Editing a nanobody against an acyl carrier protein

The target was an acyl carrier protein from Streptomycetaceae: MIGEELQTVIRNQAPDLSEGRPLTADDKLLDLGIDSLGLVELIINIEESFSIVIPDEDMLADNFTSVGTVADLVERIKATSR

The starting binder was this nanobody, numbered sequentially along the chain: QVQLVETGGGLVQAGGSLRLSCVASGGTFSIVRMGWFRQAPGKERDFVAGINILRGRTYYQDSVKGRFTISRDNAKNTVYLQMNSLKPEDTAVYYCKALAIRIGAGLSAESVWGRGTLVTVSS

The two are predicted to dock like this:
Amino acid sequence: MIGEELQTVIRNQAPDLSEGRPLTADDKLLDLGIDSLGLVELIINIEESFSIVIPDEDMLADNFTSVGTVADLVERIKATSR
Amino acid sequence: QVQLVETGGGLVQAGGSLRLSCVASGGTFSIVRMGWFRQAPGKERDFVAGINILRGRTYYQDSVKGRFTISRDNAKNTVYLQMNSLKPEDTAVYYCKALAIRIGAGLSAESVWGRGTLVTVSS
């Protein structure tokens, strides 16, 4: 399940995403057109939007392959930062 | 491999100033954030200052606020730490750290440390 706030942040960074197309957990960030600079922007926007800091040890490629893995990461960090 | 090289350390009298530099190199990468940490003998590495490279937002440990300033030069992939009003308690090895994203066989993110530069503040 991908929350509306995260979907908005990802959609803003996804130049290849058709307007109105819903994001799914299986969508790969690369397939959405998010390159290395876009990923840097995405990380910063996530941290600002959710008021979290992603620990350096969680900056792993496996956490940033798909919309679903990003969602799981954000939820885990939100749970541990409270 | 991304490499970080710190320069600018040395011996300085209390009340003095130093400017540290950290240059990132080593192929194609995008940097999310860079920062400075320090380690005094027998202590853990402590955060000192950090900067988000794309937006330029800065962060400081309370003990250095008002005395230290972090800044960036994105054209040179360089981050600076201007250290003013130095105290003997600031004596430490100062390490640069960067979080970088690299394109290779796939997307990767890595945390990279420099080798450190010694700052000694004499009383």
């Amino acid at each position: 399940m991908i929350g509306e706030e995260l979907q908005t942040v990802i959609r803003n960074q996804a130049p290849d995403l058709s307007e109105g197309r819903p994001l799914t957990a299986d969508d790969k960030l690369l397939d959405l057109g998010i390159d290395s600079l876009g990923l840097v922007e995405l990380i910063i926007n996530i941290e600002e939007s959710f008021s979290i800091v992603i620990p350096d040890e969680d900056m792993l490629a496996d956490n940033f392959t798909s919309v679903g893995t990003v969602a799981d990461l954000v939820e885990r960090i939100k749970a541990t930062s409270r | 491999q991304v490499q970080l090289v710190e320069t600018g350390g040395g011996l300085v009298q209390a009340g003095g100033s130093l400017r540290l530099s950290c240059v990132a190199s080593g192929g194609t990468f995008s940097i999310v954030r860079m920062g400075w940490f320090r380690q005094a003998p027998g202590k853990e590495r402590d955060f000192v200052a950090g900067i988000n490279i794309l937006r330029g937002r800065t962060y400081y440990q309370d003990s250095v606020k008002g005395r230290f300033t972090i800044s960036r030069d994105n054209a040179k992939n360089t981050v600076y730490l201007q250290m003013n009003s130095l105290k003997p308690e600031d004596t430490a090895v100062y390490y640069c750290k960067a979080l970088a994203i690299r394109i290779g066989a796939g997307l990767s993110a890595e945390s990279v440390w420099g080798r450190g530069t010694l700052v000694t503040v004499s009383s």

All structures and binding effects here are model predictions, not experimental findings.

The first candidate, Ser111Trp in the binder's CDR3 loop, was predicted to weaken binding. It replaced a small polar side chain with a bulky aromatic one. Neither it nor the starting design settled into a reliable pose on the target, so no contact could explain the loss.

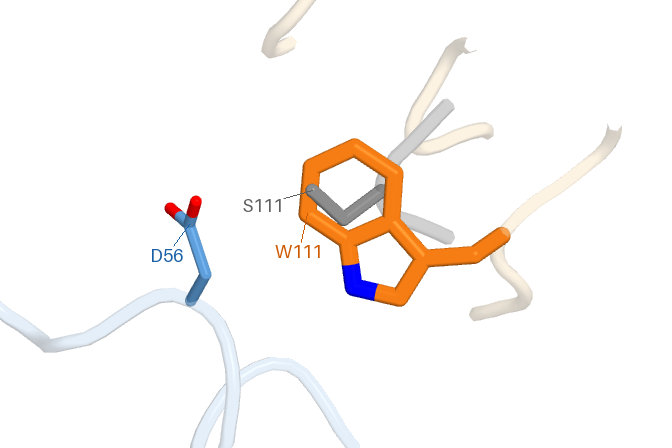
Ser111Trp near the target's Asp56, with the old side chain gray, the new one orange and target residues blue. The close-ups each come from a single predicted structure, whose polar contacts are dashed; the text follows the consensus of the predictions, so the two can differ.

With Leu107Glu, also in CDR3, predicted binding went down. Putting a negative charge on the binder may have been a poor match for this acidic target, but the pose was too uncertain to tell.

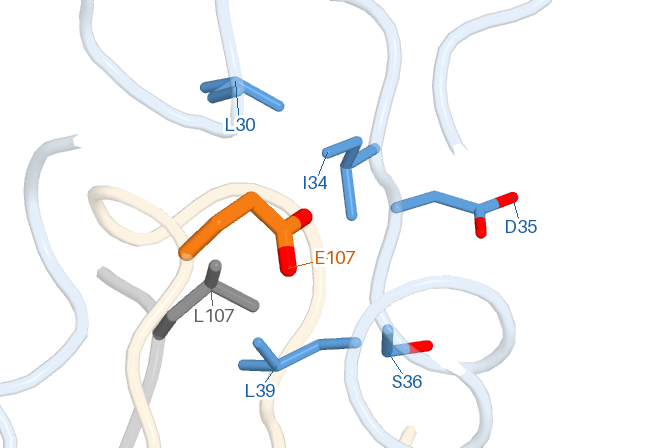
Leu107Glu with the target's Leu30, Asp35, Ser36 and Leu39.

When Ile103Leu was applied to CDR3, computed binding stayed about flat. The edit only moved a branch within a hydrophobic side chain. The pose remained unresolved, and the starting design stayed in place.

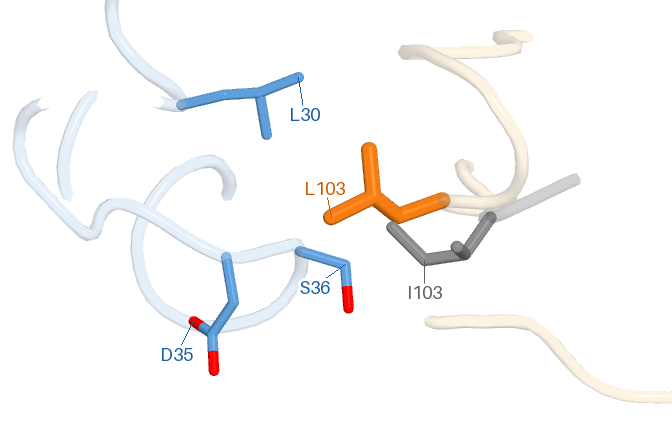
Ile103Leu with the target's Leu30, Asp35 and Ser36.

Following Arg33Thr in CDR1, the binder was expected to bind more weakly. A long, positively charged side chain became short and neutral, possibly reducing attraction to the target, though again there were no trustworthy contacts to inspect.

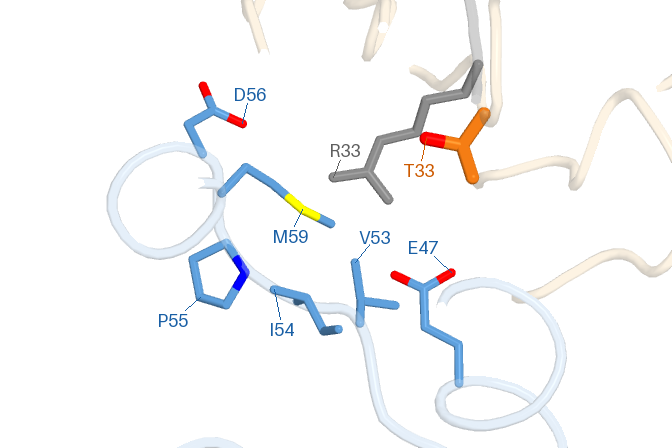
Arg33Thr with the target's Glu47, Ile54 and Asp56.

Arg33Phe + Arg55His + Ile101Val, spanning CDR1, CDR2 and CDR3, weakened predicted binding. This candidate gave up two arginines and shortened a hydrophobic side chain. With the edits bundled and the pose still uncertain, none could be blamed individually.

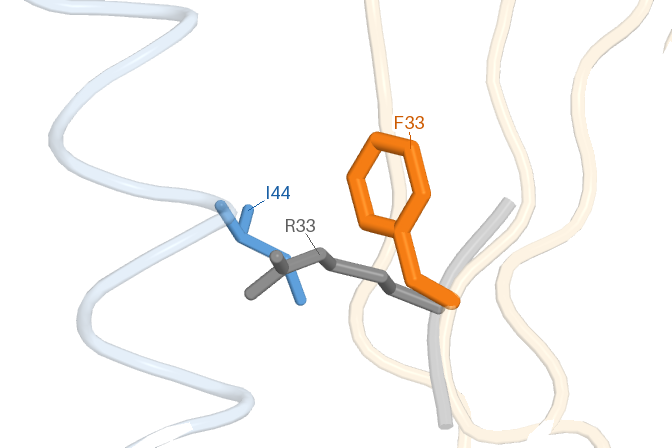
Arg33Phe with the target's Ile44, the old binder laid onto the new pose.

For Ala109Ile in CDR3, predicted binding went up sharply. The alanine version had no dependable pose, whereas the isoleucine packed against the target's Met59, Ala61 and Phe64. The larger side chain probably reached a hydrophobic patch that a lone methyl group could not cover, anchoring the loop. This became the best design so far, and later candidates kept Ile109.

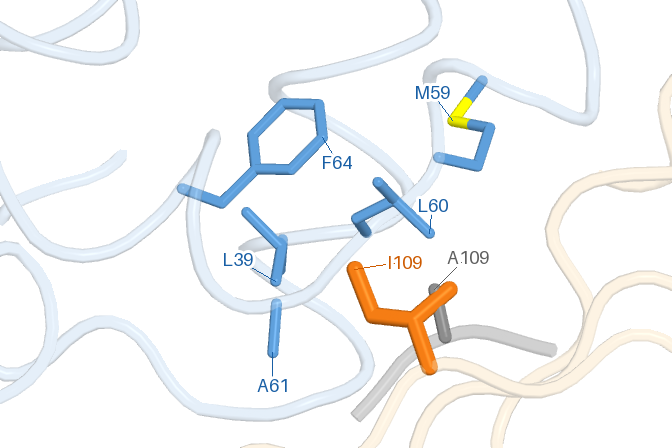
Ala109Ile with the target's Met59, Ala61 and Phe64.

Once Arg33Tyr + Asn52Leu + Leu107Phe was applied, computed binding fell steeply, and the pose became unreliable again. Beforehand, the binder's Arg33 had formed salt bridges with the target's Glu47 and Asp56 and a hydrogen bond to the backbone of Ile54. Asn52, in CDR2, had rested on the target's Ile44, and Leu107 on its Leu39, Ala61 and Phe64. Tyrosine cannot form salt bridges, which made that edit a plausible cause, although the other two may have contributed.

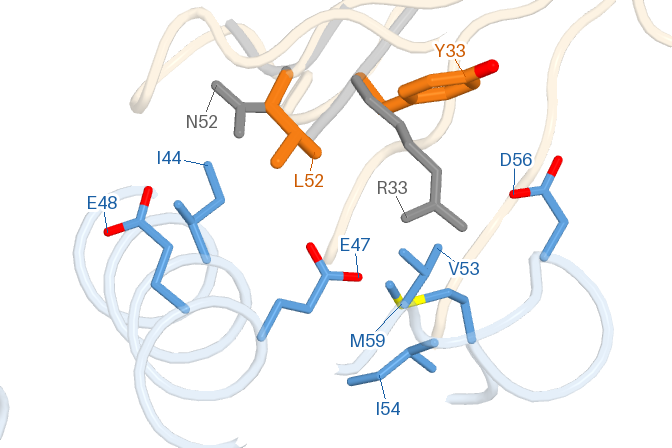
Arg33Tyr and Asn52Leu with the target's Ile44, Glu47 and Asp56, the variant laid onto the earlier design's pose.

After Ser30His in CDR1, the binder was modelled as binding more weakly. Serine had packed on the target's Ser36 and hydrogen-bonded to both that residue and the backbone of Leu37. Histidine kept the bond to Ser36 and leaned on Leu37, but lost the backbone bond, while the binder's Ile103 came off the target's Leu30. A small hydroxyl seemed to suit this spot better than a ring.

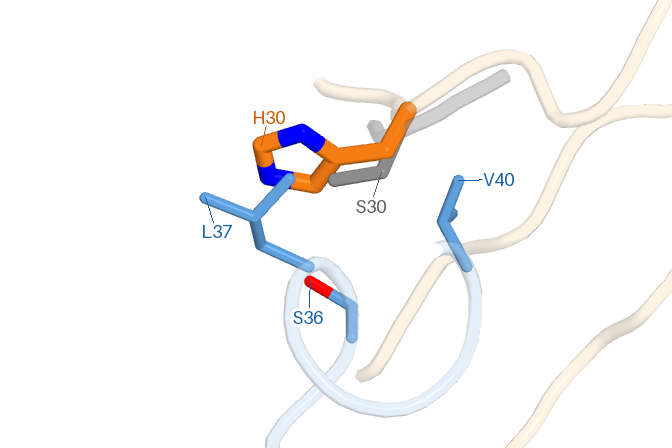
Ser30His with the target's Ser36, Leu37 and Val40.

Ser30His + Asn52Thr + Arg55Thr was predicted to weaken binding. Here histidine lay against the target's Ser36, Leu37 and Val40 without serine's hydrogen bonds, and Thr52 touched the target's Ile44 as asparagine had. The binder's Arg55 had packed on Ile44, hydrogen-bonded to Asn45 and formed a salt bridge with Glu48, whereas threonine only grazed the surface. CDR3 gained some packing as other contacts disappeared. Lost polar bonds were a likely cost, but Ser30His had already been unfavorable alone, so the share due to Arg55Thr was unclear.

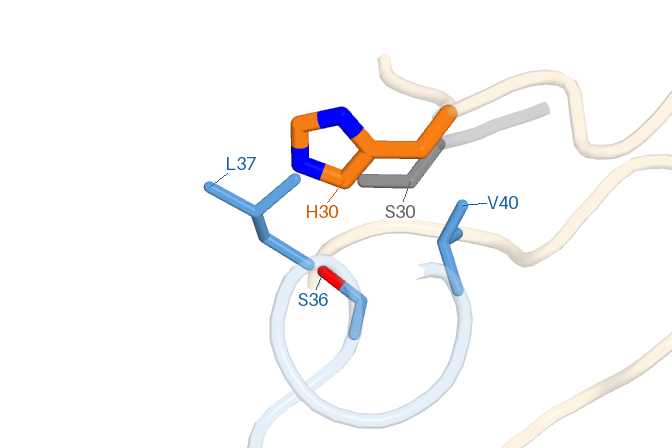
Ser30His with the target's Ser36, Leu37 and Val40.

With Leu107Ile, predicted binding went up. Leucine had touched the target's Leu39, Ala61 and Phe64, and isoleucine kept Leu39 and Ala61 while trading Phe64 for Leu30. The two side chains are the same size, so the gain probably came from shape, with the earlier branch fitting this hydrophobic surface better. The candidate became the best design so far.

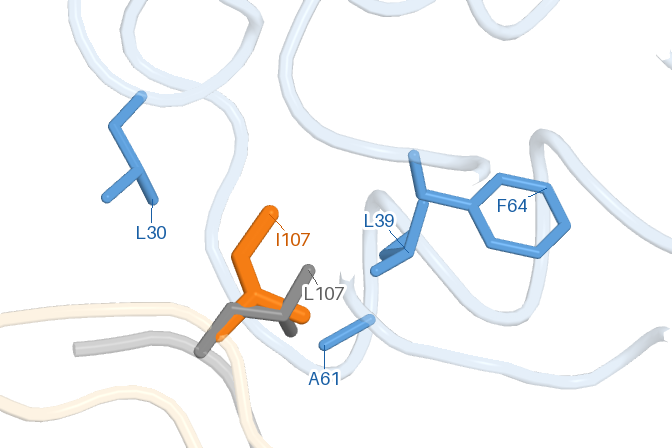
Leu107Ile with the target's Leu30, Leu39, Ala61 and Phe64.

When Ile31Phe + Asn52Glu + Leu99Thr was applied, computed binding stayed roughly level. The binder's position 31 only brushed the target's Val40 either way. Glu52 kept the packing on the target's Ile44 but brought a negative charge close to Glu47 and Glu48. In CDR3, Thr99 retained leucine's contact with the target's Met59 and lost the one with Asp56. Meanwhile, the binder's Ile103 gained a backbone hydrogen bond to the target's Ser36 and took over from Ile107 in touching Leu39. Gains and losses may have cancelled, and the edits were not kept.

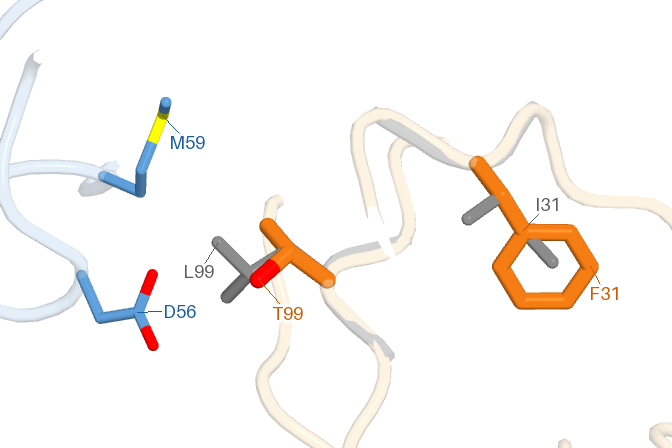
Leu99Thr and Ile31Phe, with the target's Asp56 and Met59.

Following Ser30Ile + Arg33Lys + Asn52Glu, the binder was expected to bind far more weakly. Ile30 packed on the target's Ser36 and Val40 but could not supply serine's hydrogen bond. Lys33, though still positive, lost arginine's salt bridges to the target's Glu47 and Asp56 and its bond to the Ile54 backbone. Glu52 left the target's Ile44 and sat near the like charge of Glu47, and the binder's Val32 and Leu99 also lost packing. Since Asn52Glu had been tolerated in the previous combination, suspicion fell more on the other edits. Arginine's longer reach and broad, bond-donating tip may have mattered as much as its charge.

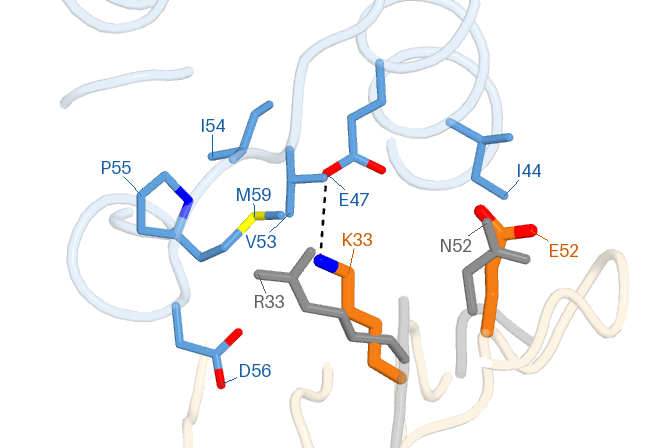
Arg33Lys and Asn52Glu with the target's Ile44, Glu47, Ile54 and Asp56.

Leu99Ile strengthened predicted binding. Both side chains packed on the target's Asp56 and Met59, so the local contacts did not explain the gain. The binder's Ile109 did newly reach the target's Leu60, suggesting that CDR3 had settled a little differently. Ile99 joined Ile107 and Ile109 in the best design so far.

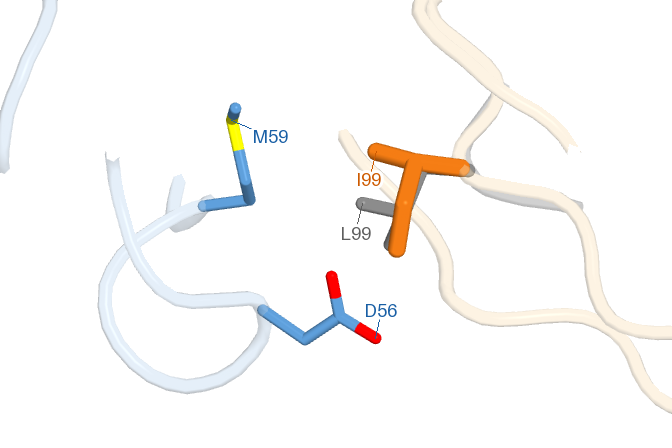
Leu99Ile with the target's Asp56 and Met59.

For Val32Tyr + Ile103Val + Gly106Glu, computed binding went up. In CDR1, valine had touched only the target's Ile43, while tyrosine spread across Val40, Ile43, Ile44, Glu47 and Met59 and hydrogen-bonded to Glu47. In CDR3, Val103 kept the target's Asp35 and Ser36, exchanged Leu30 for Leu39 and added a backbone hydrogen bond to Ser36. Position 106 scarcely met the target before or after. The binder's Ser30 lost its hydrogen bond to Ser36, and Ile101 and Ile109 each shed some packing.

A ring on hydrophobic helix residues with its hydroxyl beside an acid was an appealing explanation, but no candidate tested the tyrosine alone. All three edits were carried into the best design so far.

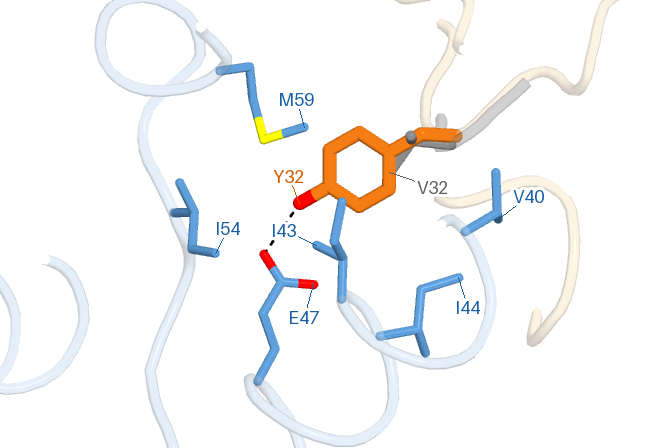
Val32Tyr with the target's Val40, Ile43, Ile44, Glu47 and Met59.

Once Ile99Lys was applied, predicted binding dropped steeply. Lysine still packed on the target's Asp56 and Met59 and added a hydrogen bond to the Met59 backbone, yet formed no salt bridge with Asp56. The binder's Lys97 and Ile109 gained packing, while Ser30 lost its bond to the target's Leu37 and Tyr32 its packing on Glu47. Leucine, isoleucine and, in combination, threonine had all been accommodated at position 99, so the likely problem was confining a long, charged side chain against methionine.

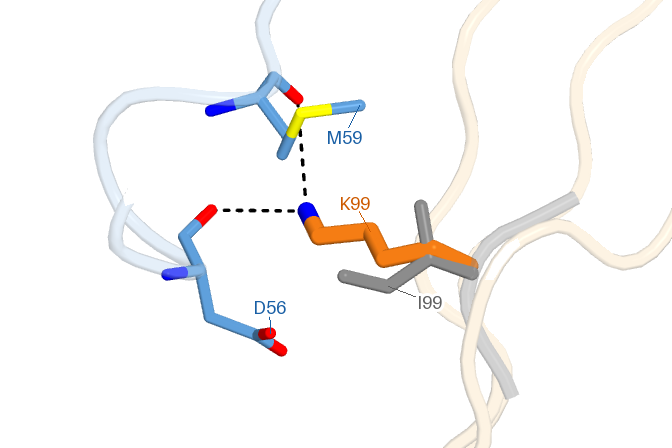
Ile99Lys with the target's Asp56 and Met59.

After Val103Pro, the binder was modelled as binding much more weakly. Proline kept only the packing on the target's Ser36, losing valine's contacts with Asp35 and Leu39 and the backbone hydrogen bond. Proline lacks a backbone NH and restricts the shape of a loop, either of which could have accounted for this. Extra packing by the binder's Ile101 and Ile109 did not compensate.

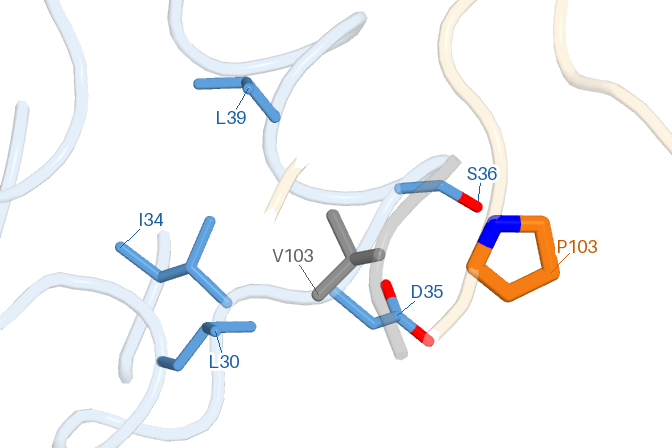
Val103Pro with the target's Asp35, Ser36 and Leu39.

Leu54Arg + Arg55Thr + Ala105Asp weakened predicted binding. In CDR2, Arg54 kept leucine's packing on the target's Val40 and Ile44 and turned its contact with Glu41 into a salt bridge. Thr55 stayed on Ile44 but lost arginine's bonds to Asn45 and Glu48. Position 105, in CDR3, remained at the fringe near the target's Leu30. The binder's Ile109 reached the target's Leu60, while Ser30 lost its bond to Leu37 and Tyr32 its packing on Glu47. The new salt bridge apparently did not cover the losses, though no edit was isolated.

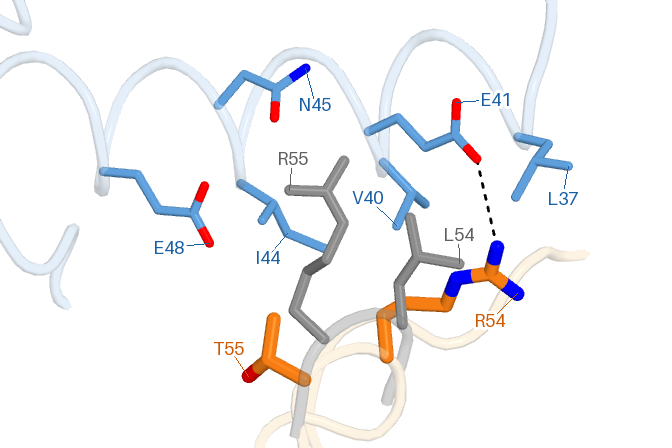
Leu54Arg and Arg55Thr with the target's Val40, Glu41, Ile44, Asn45 and Glu48.

The best design overall carried Val32Tyr + Leu99Ile + Ile103Val + Gly106Glu + Leu107Ile + Ala109Ile. It had a confidently modelled interface and was predicted to bind far better than the start.

Its sequence was: QVQLVETGGGLVQAGGSLRLSCVASGGTFSIYRMGWFRQAPGKERDFVAGINILRGRTYYQDSVKGRFTISRDNAKNTVYLQMNSLKPEDTAVYYCKAIAIRVGAEISIESVWGRGTLVTVSS

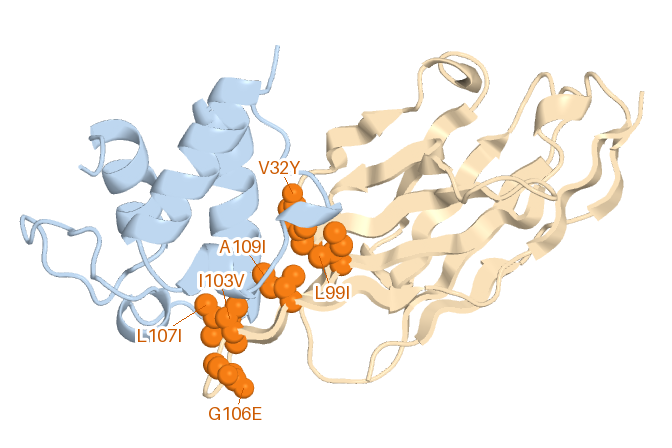
The final complex, with the target pale blue, the binder pale orange and side chains that differ from the start shown as orange spheres.

For this target, the predictions favored branched hydrophobic side chains along CDR3. The clearest case was the binder's Ile109 on the target's Met59, Ala61 and Phe64, followed by Ile107 on Leu30 and Leu39, and Ile99 beside Met59. The binder's Ile101, Val103 and Leu54 extended the cover over the target's Leu39, Val40 and Ile44, as did Tyr32, whose hydroxyl also reached Glu47.

Around that core, the predictions favored positive groups able to reach the target's acids: the binder's Arg33 for Glu47 and Asp56, Arg55 for Glu48, and Lys97, never varied, for Asp56. They also favored a small polar residue at binder position 30 and a backbone at 103 free to bond with the target's Ser36. The choices to avoid were lysine at 99, proline at 103, bulk at 30 and, on less direct evidence, replacing Arg33 or Arg55.